Q: What is the target, and where does the binder sit on it?

Target sequence: MELENALVIANEVVDKVKPFCKKVMIAGSIRRKRRHVNDVDIVLIPGDAWHLYEVIQKLKESQIAAGSKIERFIYKSLNIDLYYATSTNWATLLLIRTGSKENNRRLCGIAKAKDWHLFADGMGLMDENNDRIAGDTEESIYEALGLPYQEPEERN

Starting minibinder, 63 residues: RDFDDDFSDDDLRDFARDFRRFARRRGVGSSRRDVRRFFRRLRHRFGHFFDDREFDRMLDFLR

This is the structural model for those sequences.
């Protein structure tokens, strides 16, 4: 699907859930501005969780999968992946779910070379003692790794 | 793996308070027993937003 068409569908989902979220952002290949997109990835923090639940049930045309902090369903012939965050893991989860998978592996490798770990529990950049070094923002993770910040479209 | 990414107790207390309002809107009433029973029945649907620890904590706030 062309990016422009996928973005219309993604924005429909965002517009319906946003009133009931503390935060919401489109992630994945749409955020990376890939020309062709197969899925919609959305990271959100629930606000009015019970109303949000009702809205999401009405969006689902069919269920693909569900788990702790994740749902996958079909809406208008697209796979919609919802990733549920808290304030603590928002930026790290957004980084992971923006991708690409290759860029995530690169960042994890750089952290591992320092005896650190990134994405292990989704809570941020952790040192060898499992103390949090960074993760309040995507920028803080890049800074701690000694890397220039990448805009999402550079993470391909 | 031992890192705790759960909502704070203040957040969970707010979610539980909002649940009482939600339960009332659904005709469950204000009885603590009935509201808690309703919350448990919805656990499989709400487990996506919350983990088991968060769910159990909210159930405690519904006492």
């Amino acid at each position: 699907m062309e990016l422009e068409n996928a973005l219309v569908i993604a924005n429909e989902v965002v517009d319906k859930v946003k009133p009931f979220c503390k935060k919401v952002m489109i992630a994945g290949s749409i955020r990376r501005k890939r020309r062709h997109v197969n899925d919609v990835d959305i990271v959100l923090i629930p606000g009015d969780a019970w109303h949000l639940y009702e809205v999401i049930q009405k969006l689902k045309e069919s269920q693909i999968a569900a788990g702790s902090k994740i749902e996958r369903f079909i809406y208008k012939s697209l796979n919609i992946d919802l990733y549920y965050a808290t304030s603590t893991n928002w930026a790290t989860l957004l980084l992971i779910r923006t991708g690409s998978k290759e860029n995530n592996r690169r960042l994890c490798g750089i952290a591992k070379a320092k005896d650190w770990h990134l994405f292990a529990d989704g809570m941020g950049l952790m040192d060898e003692n499992n103390d949090r070094i960074a993760g309040d923002t995507e920028e803080s993770i890049y800074e701690a790794l000694g890397l220039p910040y990448q805009e999402p479209e550079e993470r391909n | 793996r031992d890192f705790d990414d759960d909502f704070s107790d203040d957040d969970l207390r707010d979610f539980a308070r909002d649940f009482r309002r939600f339960a009332r809107r659904r005709g469950v009433g204000s009885s603590r027993r009935d509201v808690r029973r309703f919350f448990r029945r919805l656990r499989h649907r709400f487990g996506h937003f919350f983990d088991d620890r968060e769910f159990d904590r909210m159930l405690d706030f519904l006492r």

A: The target is a DNA polymerase beta thumb domain-containing protein from a marine sediment metagenome, possibly just one domain of it. The site includes a helix bearing Trp50, Tyr53 and Glu54, the strand residue Tyr84, and loops around Pro46, Lys69 and Thr86. All structures here are computed, and every verdict on binding is a prediction from a modeled interface rather than a measurement.

Q: What does Phe49Ile do in the binder's second helix?

A: The predicted effect is positive, so this design becomes the template, the running best on which mutations are made. Phenylalanine lies against target Pro46, Ala49, Leu52, Tyr53, Ile56 and Tyr84. Isoleucine keeps only Tyr84 but gains a backbone hydrogen bond to target Lys69. The smaller side chain may let the backbone settle closer.

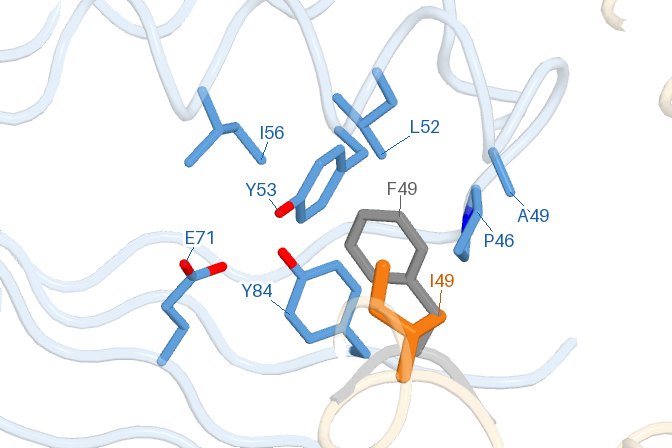
Phe49Ile is shown with the old side chain gray, the new one orange, and target residues including Pro46, Tyr53 and Tyr84 blue. Dashes in these pictures mark polar contacts in a single prediction; the text follows the consensus of the predictions, so the two can differ.

Q: What about Asp5Tyr with His48Ala?

A: The pair is predicted to improve binding and is kept. Binder Asp5, in the opening loop, sits near the like charge of target Asp121. Tyrosine removes that repulsion, meets target Lys69, Tyr84, Thr86 and Asn89, and hydrogen-bonds to the Tyr84 backbone. Binder Ala48 gives up histidine's hydrogen bond to target Glu71 but retains the backbone pairing with Lys69. Neither mutation can be credited alone.

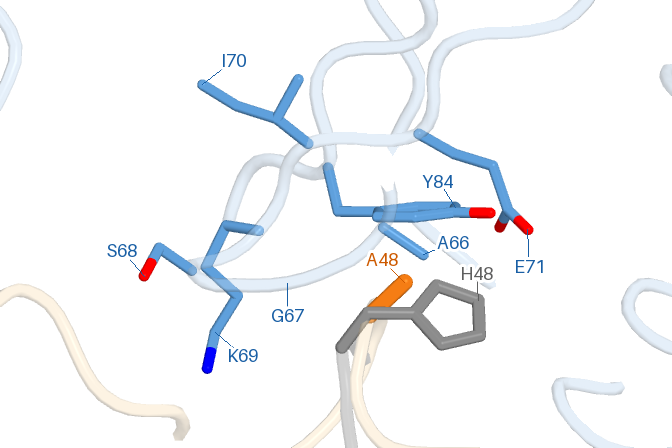
His48Ala is shown beside target Ala66, Lys69 and Glu71.

Q: And Ala48Leu with Ile49Leu?

A: The predicted effect is strongly negative, and the template stays. The original residues both make backbone hydrogen bonds to target Lys69, whereas this design cannot be placed reliably on the target. The leucines may fit poorly at that close approach, but there are no new contacts to confirm it.

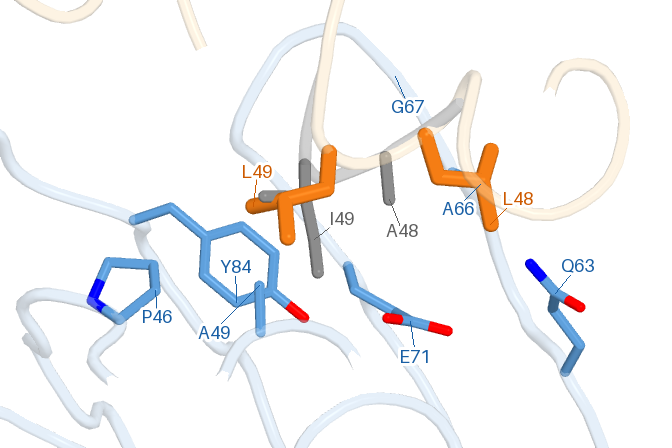
Ala48Leu and Ile49Leu appear with target Ala66, Glu71 and Tyr84.

Q: How do Tyr5Phe, Asp6His, Phe7Tyr and Ile49Phe fare together?

A: They are predicted to impair binding and are dropped. Without its hydroxyl, binder residue 5 loses the bond to the target Tyr84 backbone and only grazes the surface, a plausible cause. Binder Tyr7 also lacks the contact with target Pro46, and binder His6 has no lasting partner. Binder Phe49 regains target Pro46, Leu52 and Tyr53 without rescuing the design.

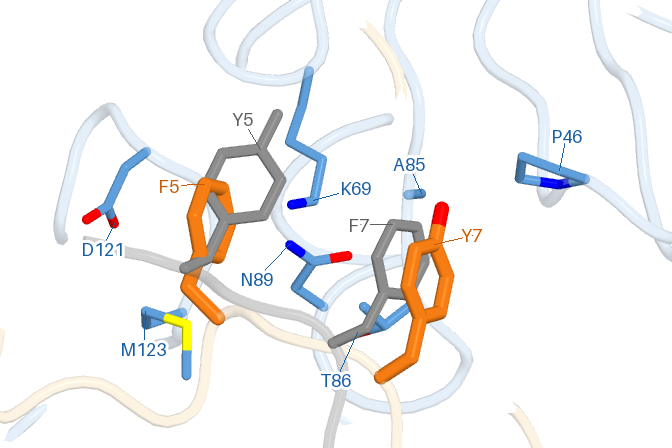
Tyr5Phe and Phe7Tyr are shown near target Pro46, Lys69, Thr86 and Asn89.

Q: What happens with Phe3His and Ile49Trp?

A: This design is predicted to impair binding greatly. In the template, binder Phe3 touches target Asp121 and binder Ile49 touches target Tyr84; afterward, no dependable arrangement emerges. Tryptophan may be too bulky, though its effect cannot be separated from histidine's.

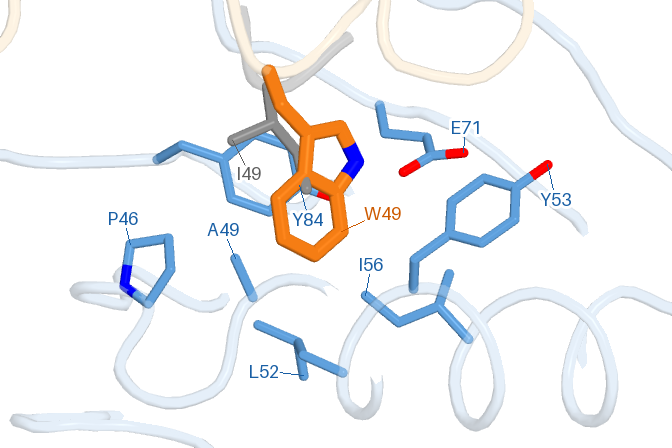
Ile49Trp appears among target Pro46, Leu52, Tyr53 and Tyr84.

Q: And Phe3Tyr with Phe19Glu?

A: The predicted effect is strongly negative, and the binder's placement is again uncertain. Phe19, in the binder's first helix, normally rests against target Trp50. Putting a charge beside that large aromatic ring could be costly, although the mutation at position 3 may contribute.

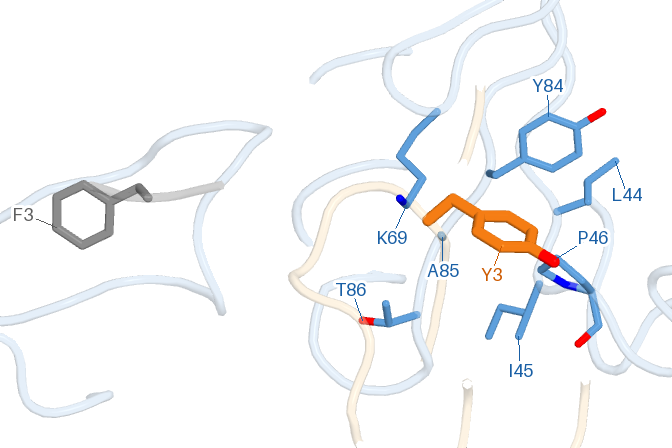
Phe3Tyr, laid onto the earlier design's pose, is shown with target Pro46, Lys69, Tyr84 and Thr86.

Q: What do Asp4Tyr and Phe50Met do?

A: They are predicted to impair binding, so neither is kept. Binder Phe50 leans on target Ala49 and Trp50, whereas methionine only brushes target Lys69. Binder residue 4 remains marginal, and binder Phe15 loses its backbone hydrogen bond to target Trp50. A looser fit around Trp50 may outweigh the contacts gained by the binder's opening loop.

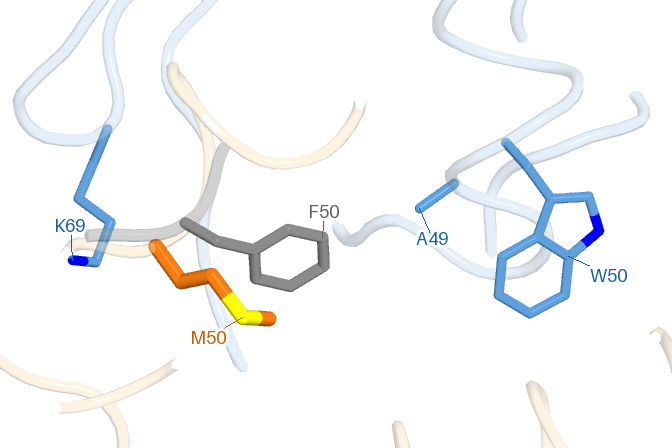
Phe50Met is shown with target Ala49, Trp50 and Lys69.

Q: What about Asp18Phe alone?

A: On this template, the predicted effect is strongly negative. Aspartate skims target Gly47 and Trp50, while phenylalanine lies against target Gly47 and Asp48. However, binder Phe15 loses its backbone bond to target Trp50, binder Phe22 leaves target Glu54, and binder Phe3 leaves target Asp121. The ring seems to gain its place at other residues' expense.

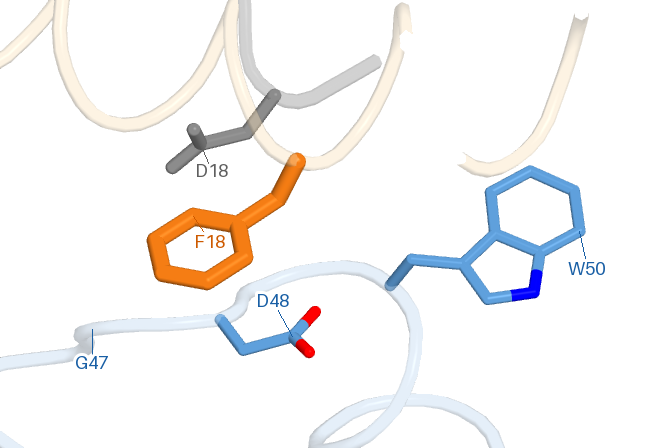
Asp18Phe appears beside target Gly47, Asp48 and Trp50.

Q: How about Phe15Gln, Phe22Tyr and Phe46Val?

A: Together they are predicted to improve binding, giving a new template. Binder Gln15 trades nonpolar contact with target Pro46 and Ala49 for hydrogen bonds to the backbone of target Gly47 and Ala49, keeping the bond to Trp50. Binder Tyr22 preserves the ring contacts and adds a hydrogen bond to target Glu54. Binder Val46 still reaches target Trp50 and Tyr53. The added polar partners plausibly explain the gain, but no mutation is isolated.

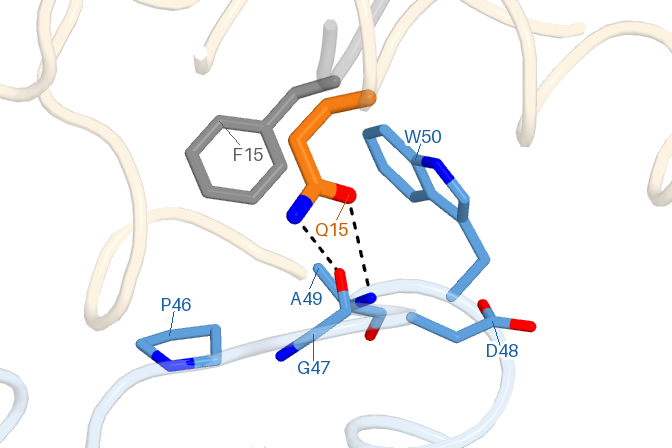
Phe15Gln is shown along the target stretch from Pro46 to Trp50.

Q: What does Arg36Gln do?

A: The predicted effect is neutral, and the template keeps arginine. Neither side chain at this second-helix position makes lasting contact with the target.

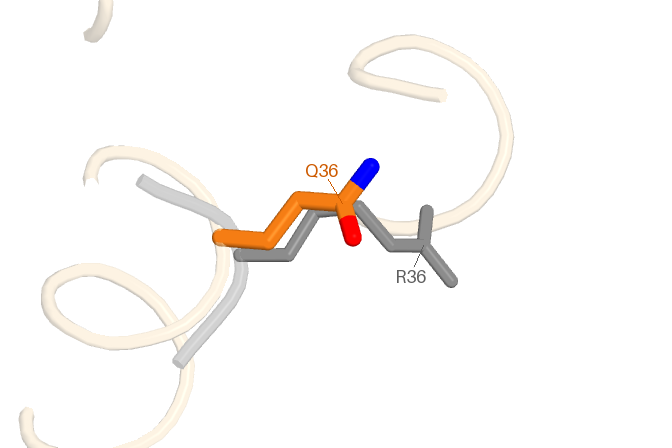
Arg36Gln is shown with no target residue close enough to draw.

Q: And Phe7Tyr with Asp14Glu?

A: Predicted binding is about unchanged, so the template stands. Binder Tyr7 keeps phenylalanine's contacts and adds a hydrogen bond to the target Ala85 backbone. Binder Glu14 forms a salt bridge with target Lys22, but binder Asp11 loses its own, which may amount to a simple exchange.

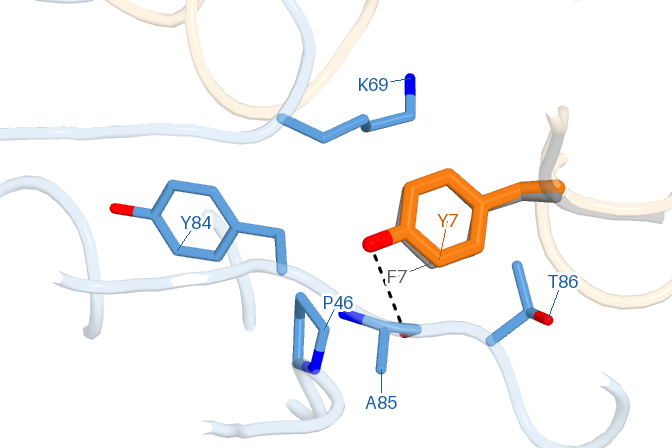
Phe7Tyr appears with target Pro46, Lys69, Ala85 and Thr86.

Q: What comes of Phe39Val with Arg45Gly?

A: The predicted effect is negative, and both are discarded. Binder Val39 still touches target Trp50, but with a smaller side chain, and binder Gly45 nearly loses arginine's contact with target Tyr53. Less surface is probably buried, and glycine may also destabilize the binder's second helix.

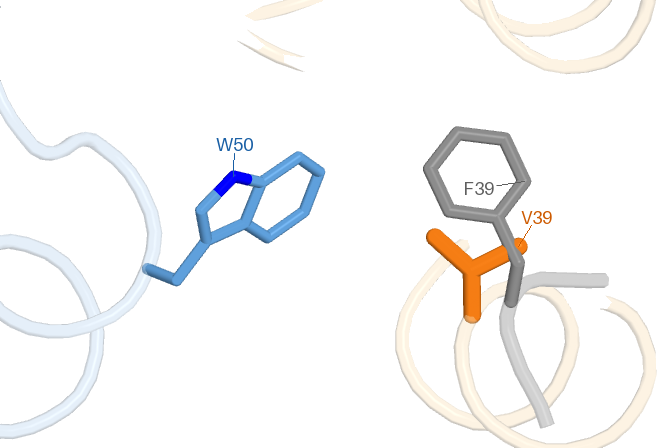
Phe39Val is shown next to target Trp50.

Q: What about Phe7Tyr together with Asp18Phe?

A: This pair is predicted to improve binding and enters the template. Binder Tyr7 bonds to the target Ala85 backbone, and binder Phe18 replaces glancing contacts by covering target Gly47 and Asp48, though binder Phe50 and Met58 leave target Trp50. Unlike in the earlier Asp18Phe design, binder positions 15 and 22 keep their contacts. Now glutamine and tyrosine, they may accommodate the ring better.

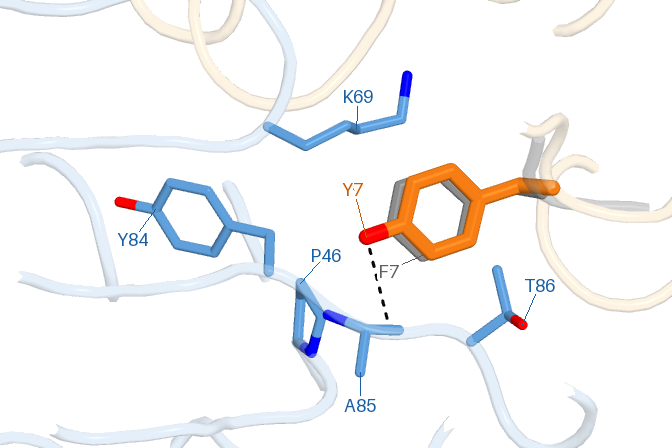
Phe7Tyr is shown near target Pro46, Tyr84, Ala85 and Thr86.

Q: How do Phe3Leu, Arg25Asp, Val35Leu and Asp60Glu fare?

A: Their predicted effect is positive, and all are carried forward. Where binder Phe3 meets only target Asp121, leucine also nestles against target Lys69 and Ile70 and pairs its backbone with that of target Ser68. Binder Asp2 reaches Ser68 too. The other new residues have no stable target contacts, which suggests, without proving, that Leu3 is responsible.

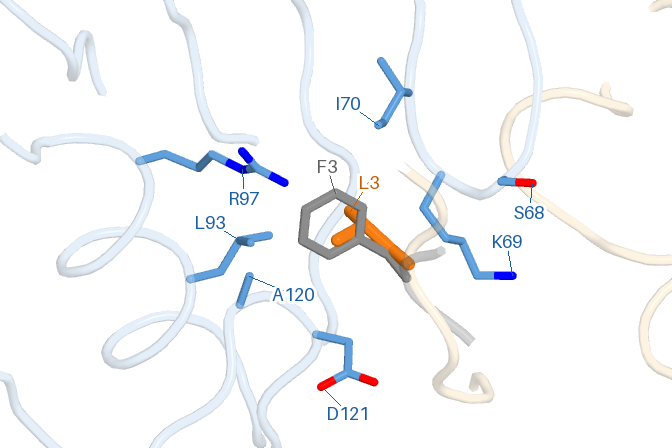
Phe3Leu appears with target Ser68, Lys69, Ile70 and Asp121.

Q: What does Asp11Asn do?

A: It is predicted to impair binding, so aspartate stays. The neutral amide cannot keep this first-helix position's salt bridge with target Lys22. Binder Leu3 also loses target Ser68, Lys69 and Ile70, so the charge pair may help position the opening loop.

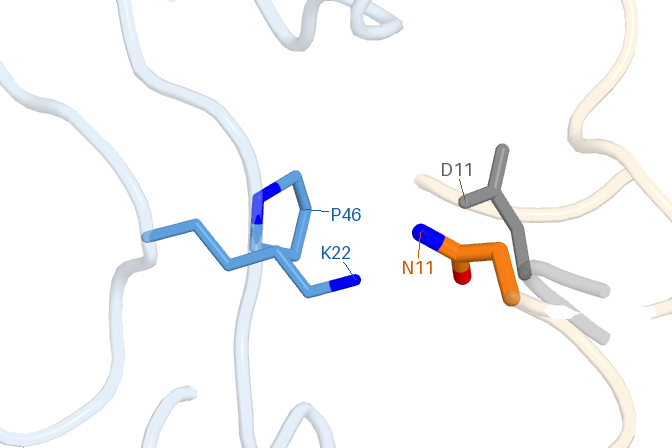
Asp11Asn is shown beside target Lys22 and Pro46.

Q: And Tyr5Glu with Tyr22Asp?

A: The predicted effect is strongly negative. Binder Glu5 keeps only target Thr86, losing tyrosine's broad contacts and its bond to the target Tyr84 backbone. Binder Asp22 hydrogen-bonds to target His51 instead of Glu54 and sits near the negative charge of target Asp48. Lost ring contacts and charge repulsion probably both contribute.

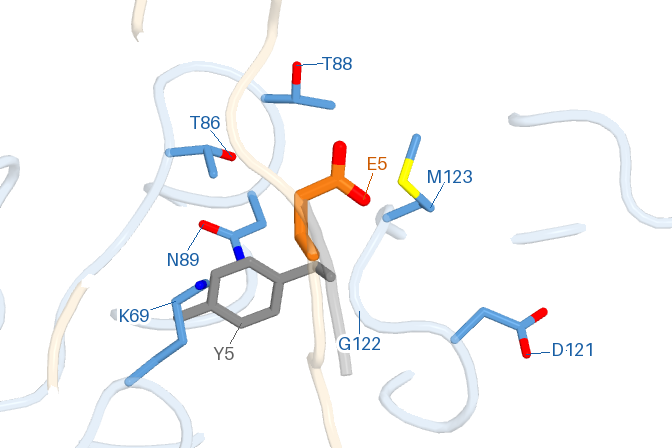
Tyr5Glu appears among target Lys69, Thr86, Asn89 and Asp121.

Q: What about Phe18Asp?

A: This reversal is predicted to impair binding. Aspartate only skims target Gly47 and Asp48, which the ring covers, and binder Ile49 loses target Pro46, although some contacts with target Trp50 and Tyr53 are gained. This single mutation shows that the predictions favor binder Phe18 in the present template.

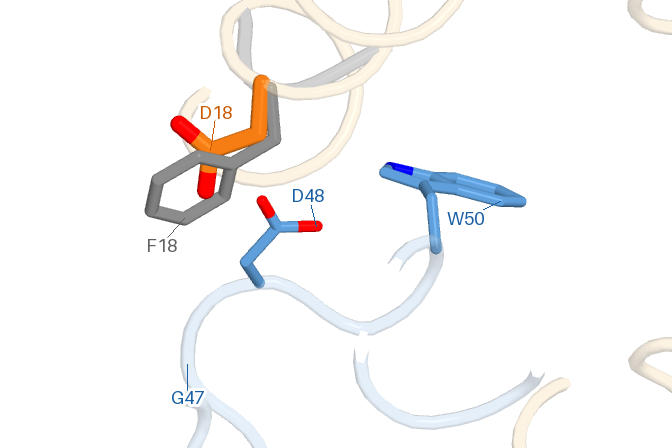
Phe18Asp is shown with target Gly47, Asp48 and Trp50.

Q: Which design is best overall?

A: It is the template formed by adding Phe3Leu, Arg25Asp, Val35Leu and Asp60Glu, which also carries Asp5Tyr, Phe7Tyr, Phe15Gln, Asp18Phe, Phe22Tyr, Phe46Val, His48Ala and Phe49Ile. It is predicted to bind far better than the start, and its interface is modeled with confidence.

Final sequence: RDLDYDYSDDDLRDQARFFRRYARDRGVGSSRRDLRRFFRRLRHRVGAIFDDREFDRMLEFLR

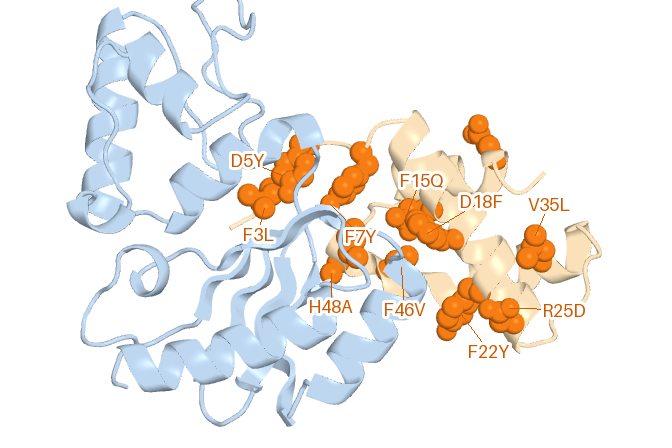
The whole final complex is shown with the target pale blue, the binder pale orange, and side chains that differ from the start as orange spheres.

Q: What does this target want from a binder?

A: In the binder's opening loop, the predictions favor leucine at 3 and tyrosines at 5 and 7, whose rings cover the surface while their hydroxyls bond to target backbone. In the first helix, they favor an acid at 11 facing target Lys22, glutamine at 15 for backbone hydrogen bonds, and tyrosine at 22 facing target Glu54. Phenylalanine at 18 is favored only in the later setting, which includes those neighbors.

Target Trp50 is best surrounded by nonpolar side chains such as binder Phe19, Phe39 and Val46, with binder Phe50 nearby. Compact binder Ala48 and Ile49 suit the backbone approach to target Lys69. Although the evidence comes mostly from combined mutations, the predictions argue against acids at binder positions 5, 19 and 22, paired leucines at 48 and 49, tryptophan at 49, trimming 39 and 45 together, and leaving target Lys22 without an acidic partner.